# Shaping a minibinder against a protein tyrosine phosphatase

The target is a protein tyrosine phosphatase.

Target sequence: MYSVMFVCHGNICRSPMAEFIFRDAVKKAGRTGEFFVASSAVSDEEIFGGVGNPVYPPARAVLKAHGISCEGKRAALLRFSDAEKYDLFACMDESNLRSAKRILGAAGAEKCKKLLSFAGGGDVSDPWYTRDFERAYEDICRGIEGLLKTL

Starting binder sequence: MSIEEEIEELMREVLEFAKDFLRRNGGSKSEWRDYAKLEKKLRFWEKHGVSEEHARFLLAQYKRFLENLARRFPGNPEIDELIRKAEEILNR

Predicted starting complex, target first:
Amino acid sequence: MYSVMFVCHGNICRSPMAEFIFRDAVKKAGRTGEFFVASSAVSDEEIFGGVGNPVYPPARAVLKAHGISCEGKRAALLRFSDAEKYDLFACMDESNLRSAKRILGAAGAEKCKKLLSFAGGGDVSDPWYTRDFERAYEDICRGIEGLLKTL
Amino acid sequence: MSIEEEIEELMREVLEFAKDFLRRNGGSKSEWRDYAKLEKKLRFWEKHGVSEEHARFLLAQYKRFLENLARRFPGNPEIDELIRKAEEILNR
């Protein structure tokens, strides 16, 4: 069983998209039993009173347009204790990567990579600011395709 | 008035109330941290504008903040009225 944690800033856009795109891709490939997948945030910005916000509606809509449900997903905070529970922390951009390494400590930091390092490099831009959720979807798909080829 | 404008107006009302309320009643560190998050979201809207979907998403967060306050300060009529206003808009 290979465990992957997708990481972004708030866990309401990019990393939930990555989580559910990955889950869908492994299901379609008949590989569901090989993987455990989750997603989390480097900031508690989208967590109020200990409860995470749902996936941001435009991100949910893009997933739905591609036949992917994210029902029930709530923003969750990346924790130091996750370092021993996961094999890979796939971060959306450089800022996420730096923050994840700080949170996870030395052992966890060795497991952190940018998602697009599996697809020629670069960042998955934050659609909260770019307002281009389809572009984020496409970039995440490229990264996940590359990642799955190594696993 | 558009639903986005109604939501923005209510968000301002909630922040004005909350700042004064937390000051008067000794808001917890967690409550002040949540207040700061909400303030940042309104600043974003003021600078960039938001869609109706984004506005509804933000108002739901403001309502949850008020509900958390209502649990710690039950029976406060100002908190209850703000929650009621948020529910009315979100149910349209």

Every structure and binding change described here is a computational prediction, not an experimental observation.

## The target's Phe48 loop and the patch around Tyr56

Round 1 makes three mutations: D34V, K37A and F57H. The resulting complex is predicted to be much looser than that of the starting design, which remains the reference, the design each variant has to beat.

In the starting binder, Asp34 on helix 2 rests against target Phe48 and hydrogen-bonds to the backbone of target Gly49. Binder Lys37 forms a salt bridge with target Asp44 and hydrogen-bonds to the backbone of the same loop. On helix 3, binder Phe57 lies against target Ile12, Tyr56 and Pro57. Valine and alanine side chains cannot make those polar bonds, and histidine is smaller and more polar than phenylalanine. Any of these could matter, but the variant cannot be placed reliably on the target.

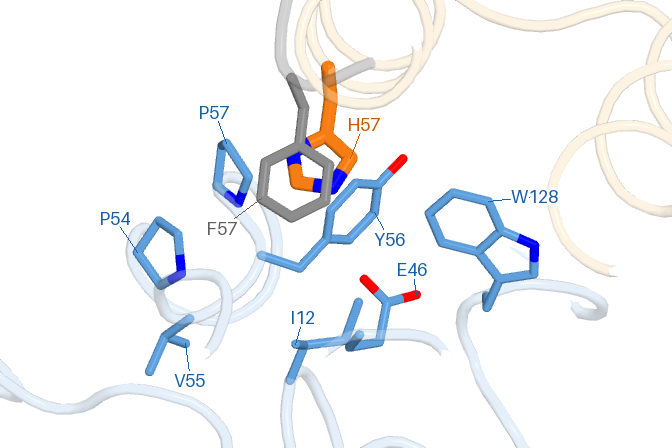
F57H near target Ile12, Tyr56, Pro57 and Trp128, with the old side chain in gray, the new one in orange and target residues in blue. Only one of the repeated predictions is pictured each time, with dashes for its possible hydrogen bonds; the description keeps to bonds found in a majority of the models.

Round 2 tries Q61V alone, and the variant behaves in the model as an improved binder. Binder Gln61, on helix 3, touches target Phe48 and Asn53, whereas valine touches only Phe48. The gain therefore does not come from a new partner. More plausibly, a small nonpolar side chain suits the aromatic ring better than an amide, which is costly to withdraw from water. Q61V is carried forward in the new reference.

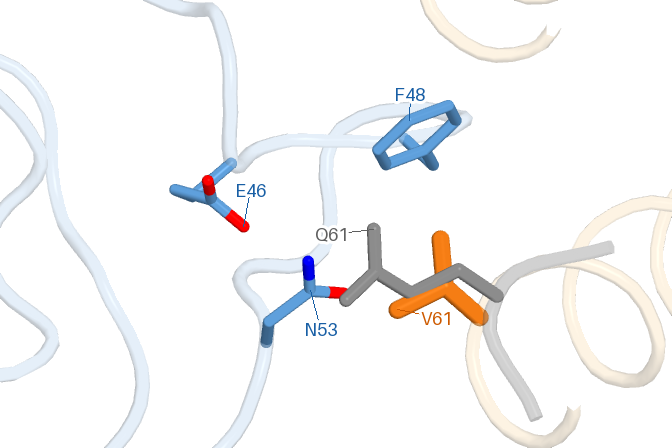
Q61V beside target Glu46, Phe48 and Asn53.

Round 3 tests L38R with V61I on the target: a large predicted impairment. Binder Leu38 and Val61 both lean on target Phe48, from helices 2 and 3 respectively. Arginine brings a charge to this nonpolar contact and isoleucine adds bulk. With no trustworthy bound arrangement for the variant, either remains a possible cause.

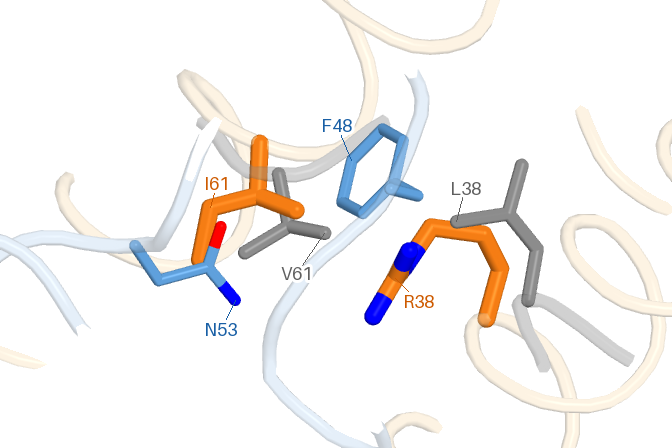
V61I and L38R with target Phe48 and Asn53.

In round 4, were the binder to take on F57Y, the expected result would be essentially no change in binding. Tyrosine keeps the ring's contacts with target Ile12, Tyr56 and Pro57, and also touches target Pro54 and hydrogen-bonds to its backbone. That bond may only repay the cost of taking the hydroxyl out of water, a reminder that an added hydrogen bond need not be a net gain. The reference keeps Phe57.

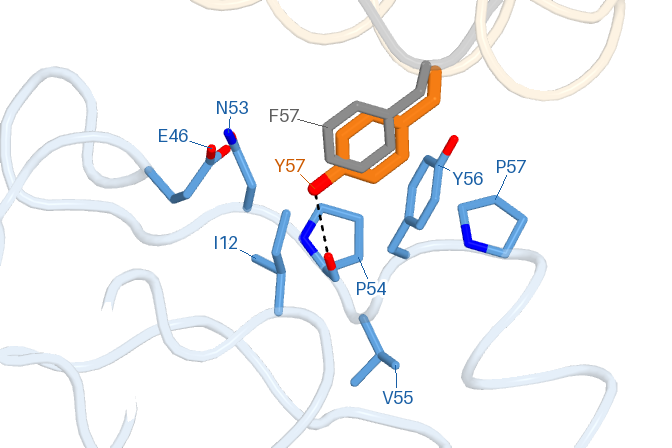
F57Y among target Ile12, Pro54, Tyr56 and Pro57.

## Binder helix 3 opposite target Asn53

Round 5 combines L38M, V61Q and R64W, and the modelled complex is likely far looser than with the reference. Binder Arg64 normally hydrogen-bonds to target Asn53 and the backbone of target Gly52, although it sits near the like charge of target Arg74. Tryptophan replaces this flexible donor with a bulky ring, while the other mutations alter side chains that meet target Phe48. No dependable structure emerges, and the effects cannot be separated.

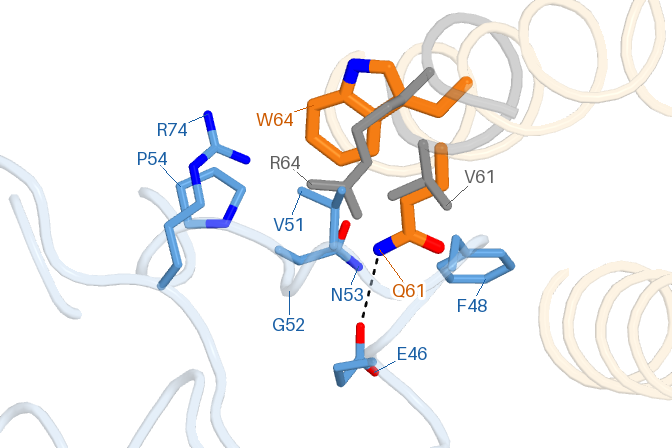
R64W and V61Q facing target Phe48, Gly52, Asn53 and Arg74.

Round 6 pairs V61E with R64W, and the variant is computed to be a severely compromised binder. Binder Glu61 hydrogen-bonds to target Asn53, but gives up valine's contact with target Phe48 and puts a negative charge near target Glu46. Binder Trp64 lies against target Asn53 and Pro54 without arginine's hydrogen bonds. Binder Lys41 also loses touch with Phe48. Charge repulsion and a less well covered ring are reasonable explanations, though neither mutation is tested alone.

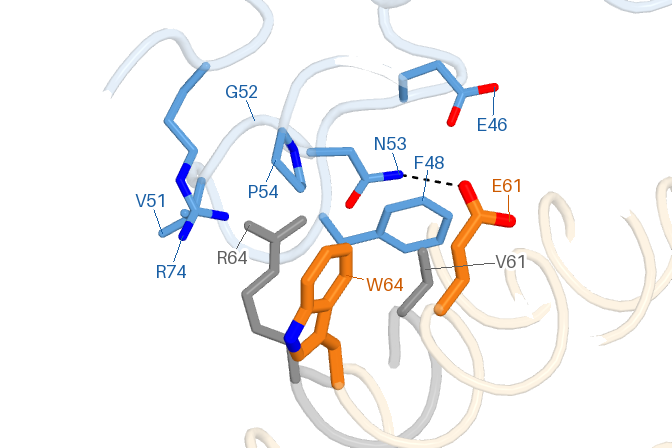
R64W and V61E with target Glu46, Phe48, Asn53 and Pro54.

Round 7 sets R33K, F44M and V61Q against the target: probable impairment, and a large one in the model. Binder Lys33 preserves the salt bridge to target Asp44, and binder Met44 still meets target Tyr129. Binder Gln61 hydrogen-bonds to target Asn53 but leaves target Phe48. Round 2 suggests that restoring glutamine contributes to the loss. The other mutations may contribute too, since keeping a partner does not guarantee an equally good fit.

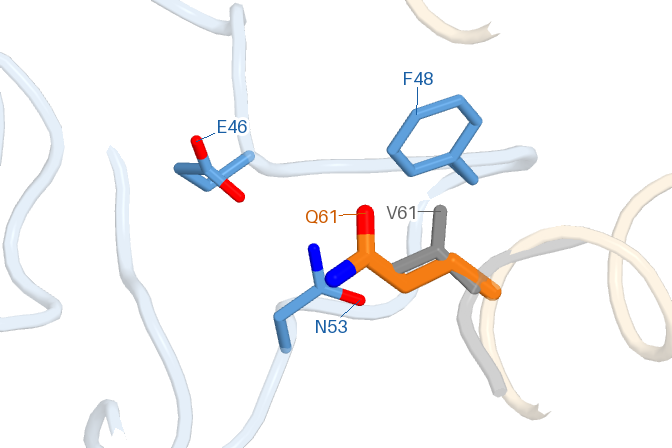
V61Q next to target Glu46, Phe48 and Asn53.

## Binder helix 2 along the acidic loop

Round 8 brings in K37M alone, and the predicted result is a large loss of binding. Methionine is a useful comparison because it resembles lysine's long stem without the charged tip. It keeps the packing against target Glu45 and Phe48, but loses the salt bridge to target Asp44 and the hydrogen bonds to the backbone of target Asp44 and Ile47.

Binder Arg33 takes over those backbone bonds, while binder Lys40 loses its salt bridge to target Glu45. The rearrangement evidently does not compensate, which suggests that the ammonium group of binder Lys37 is an anchor for this loop.

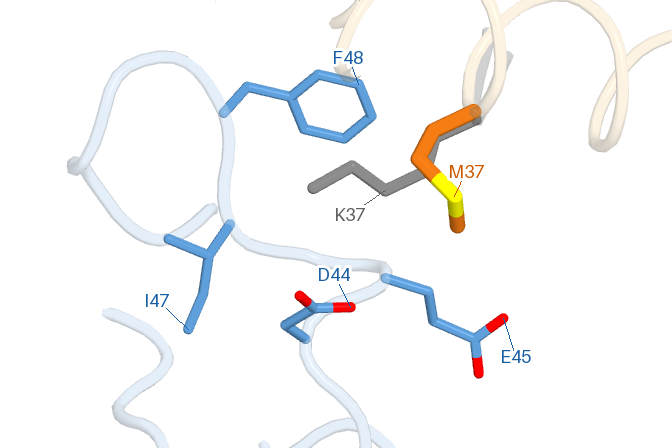
K37M against target Asp44, Glu45, Ile47 and Phe48.

In round 9, the complex formed with the binder bearing L38F is expected to be looser than with the reference. Phenylalanine still contacts target Phe48, as leucine does. Nearby, the salt bridge to target Glu45 passes from binder Lys40 to binder Lys41. The larger ring may shift how the helix sits, but the contacts do not clearly explain the loss.

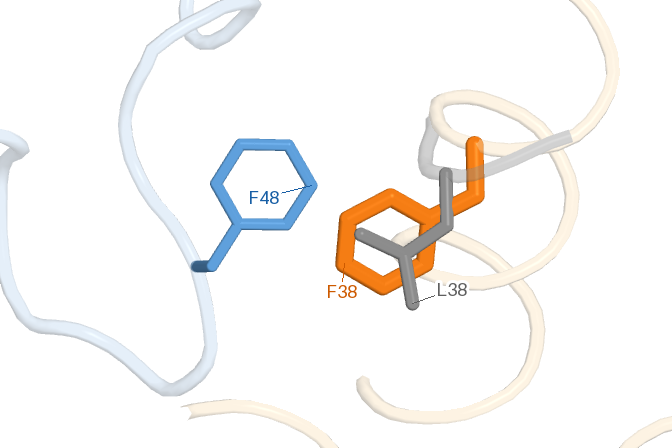
L38F beside target Phe48.

Round 10 introduces D34G and K37H, giving a variant that behaves in the model as a badly compromised binder. Its position on the target is uncertain. Glycine removes the side chain that meets target Phe48 and Gly49, and it tends to destabilize helices. Histidine is shorter than lysine and mostly uncharged, so it is unlikely to replace the salt bridge to target Asp44. This agrees with round 8, although glycine may share the blame.

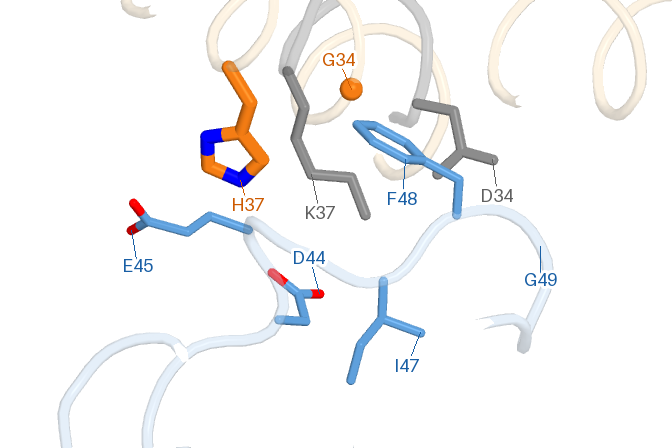
K37H and D34G with target Asp44, Glu45, Ile47, Phe48 and Gly49.

## Along the target from Gly49 to Pro58

Round 11 tries F57V, V61S and R64K on the target: a steep predicted decline in binding. Each mutation shrinks a helix 3 side chain. Valine removes the ring that meets target Ile12, Tyr56 and Pro57, serine offers target Phe48 a polar neighbor, and lysine has less hydrogen-bonding capacity for target Gly52 and Asn53. These are chemical inferences only, as the model settles on no convincing complex.

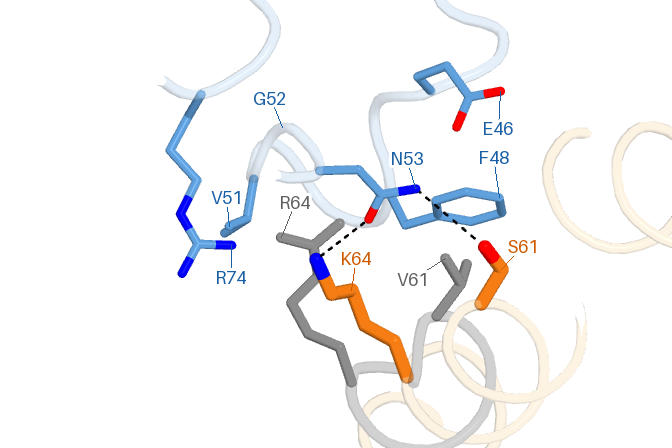
R64K and V61S near target Phe48, Gly52, Asn53 and Arg74.

Were the binder to take on D34R, as in round 12, the computed result would be a major loss of binding. A positive charge might seem attractive near an acidic loop, but the immediate partners of binder Asp34 are target Phe48 and the backbone of Gly49. A short carboxylate can accept a hydrogen bond from a backbone amide, which the much longer arginine cannot do. Although the variant has no reliable placement, local fit seems to matter more here than the loop's overall charge.

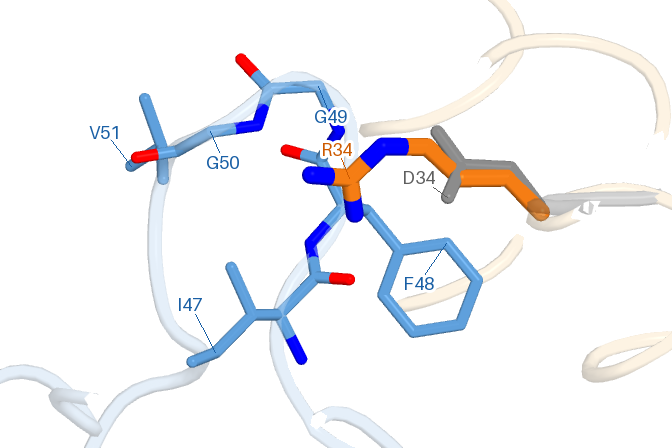
D34R, with the variant laid onto the reference's pose, near target Ile47, Phe48 and Gly49.

Round 13 joins E53N to F57R, and the complex is predicted to be much looser than with the reference. Binder Glu53 rests on target Pro57 and Pro58, whereas the shorter asparagine makes no lasting contact. Binder Arg57 gains a salt bridge to target Glu46 and a hydrogen bond to the backbone of target Pro54. It stays against target Tyr56 and Pro57 but loses Ile12. The new polar bonds apparently cannot make up for the nonpolar contact lost across the two positions.

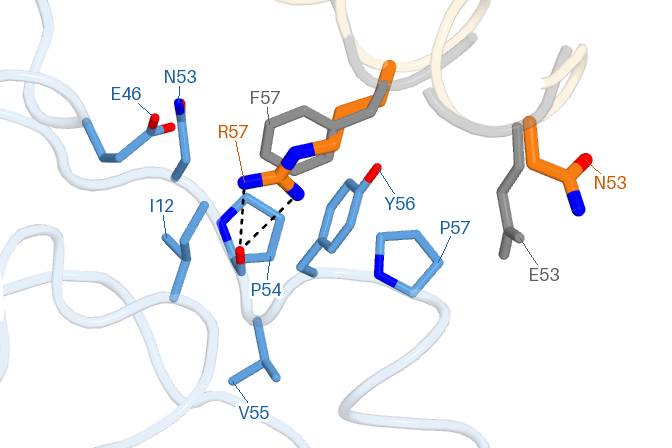
F57R and E53N with target Ile12, Glu46, Pro54, Tyr56 and Pro57.

Round 14 makes E16R, E53I and R64I, and the variant is modelled as an improved binder. Binder position 16, on helix 1, has no persistent target contact before or after. Binder Ile53 presents a nonpolar surface to target Pro57. Binder Ile64 gives up arginine's hydrogen bonds and settles against target Val51, which also removes a positive charge from beside target Arg74.

Elsewhere, binder Val61 now reaches target Asn53, binder Phe65 meets the side of target Phe48, and binder Asn68 hydrogen-bonds to that residue's backbone. Helix 3 may be fitting the loop more closely with less repulsion, but no single mutation can take the credit. All three enter the reference.

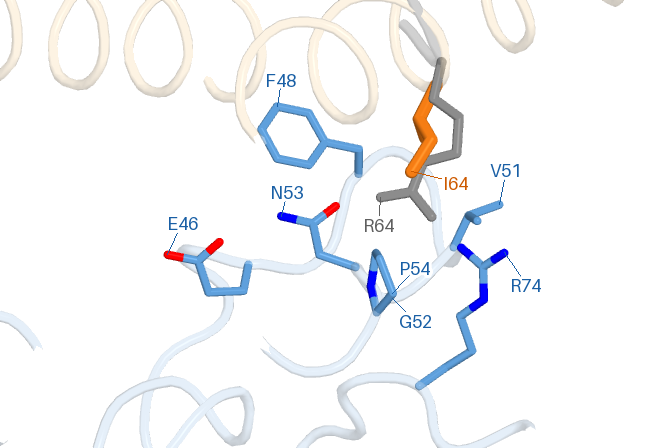
R64I beside target Val51, Gly52, Asn53 and Arg74.

Round 15 tests F57L on the target: a large computed impairment. In the current reference, binder Phe57 spans target Ile12, Pro54, Tyr56, Pro57 and Trp128. Leucine is also hydrophobic, yet the variant finds no well-defined place on the target. Since tyrosine is tolerated in round 4, the likely requirement is a broad, flat aromatic ring.

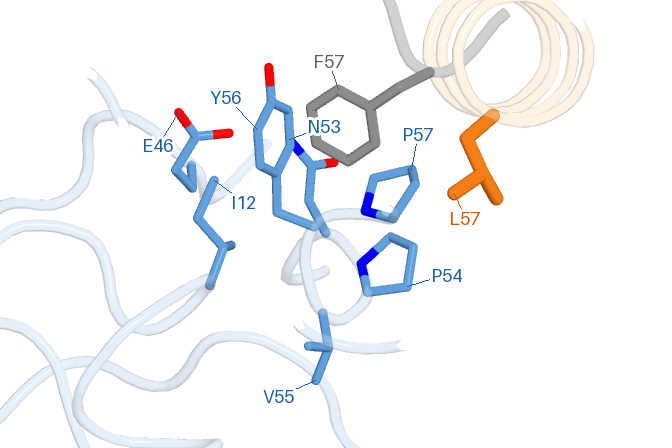
F57L among target Ile12, Pro54, Tyr56 and Pro57.

## Around target Phe48 and outward along binder helix 2

In round 16, were the binder to adopt L38F, K41R and V61Y, a heavy loss of binding would be expected. All three original side chains touch target Phe48, and binder Lys41 also forms a salt bridge with target Glu46. Each replacement is larger, so crowding around the ring is plausible, though there is no credible structure to confirm it. L38F is already unfavorable alone in round 9, but the share of the others is unknown.

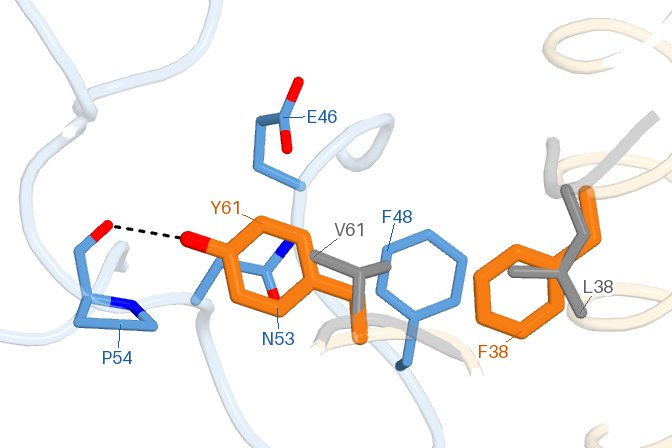
V61Y and L38F with target Glu46, Phe48, Asn53 and Pro54.

Round 17 introduces S30N and W45E, and the modelled complex is likely tighter than with the reference. Neither binder position, both on helix 2, holds a consistent target contact before or after, so the contacts do not explain the gain. An indirect effect on the helix or the binder's surface is possible. Both mutations are kept.

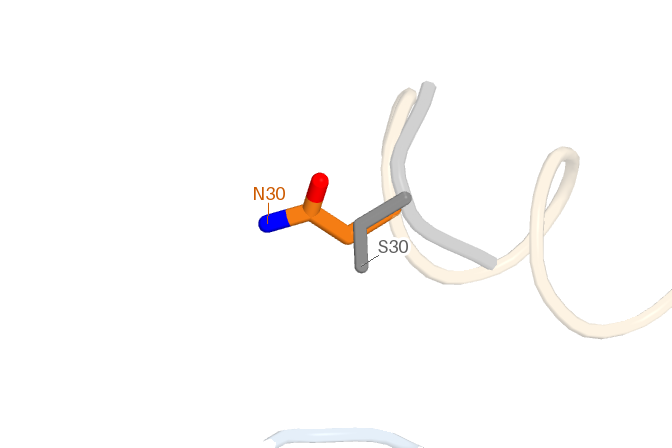
S30N on the binder, with no target residue close enough to be drawn.

## The complete interface

The round 17 variant is the best design overall. It carries E16R, S30N, W45E, E53I, Q61V and R64I, and is predicted to bind far better than the starting design, with a confidently modelled interface.

Final binder sequence: MSIEEEIEELMREVLRFAKDFLRRNGGSKNEWRDYAKLEKKLRFEEKHGVSEIHARFLLAVYKIFLENLARRFPGNPEIDELIRKAEEILNR

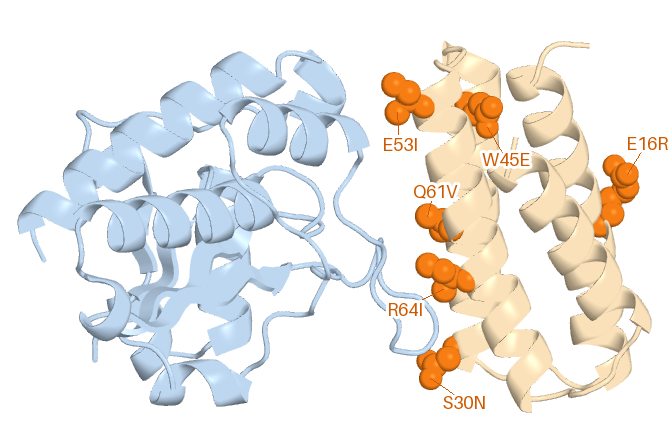
The whole final complex, with the target in pale blue, the binder in pale orange and side chains that differ from the start as orange spheres.

The predictions favor a binder that surrounds target Phe48 without crowding it. Binder Leu38 and Val61 supply modest aliphatic side chains, joined by Phe65 and by Asn68, which bonds to the target backbone. Binder Asp34 provides a short acceptor for target Gly49.

Along the acidic loop, they favor well-placed positive charge. The clearest case is binder Lys37, which engages target Asp44 and the loop backbone. Binder Arg33, Lys40 and Lys41 pair with target Asp44, Glu45 and Glu46 respectively, though none is tested alone.

At the patch around target Tyr56, they favor phenylalanine or tyrosine at binder position 57, with the unmutated binder His54 alongside, meeting target Tyr56 and Trp128. Isoleucines at binder positions 53 and 64 appear to suit the target's prolines and Val51, although their support comes from a combined change.

The changes to avoid in the binder, on these predictions, are removing the charge at 37, placing arginine at 34, replacing the ring at 57 and putting a bulky ring at 38. Polar, acidic or larger side chains at 61 also look unfavorable, mostly on evidence from combined mutations.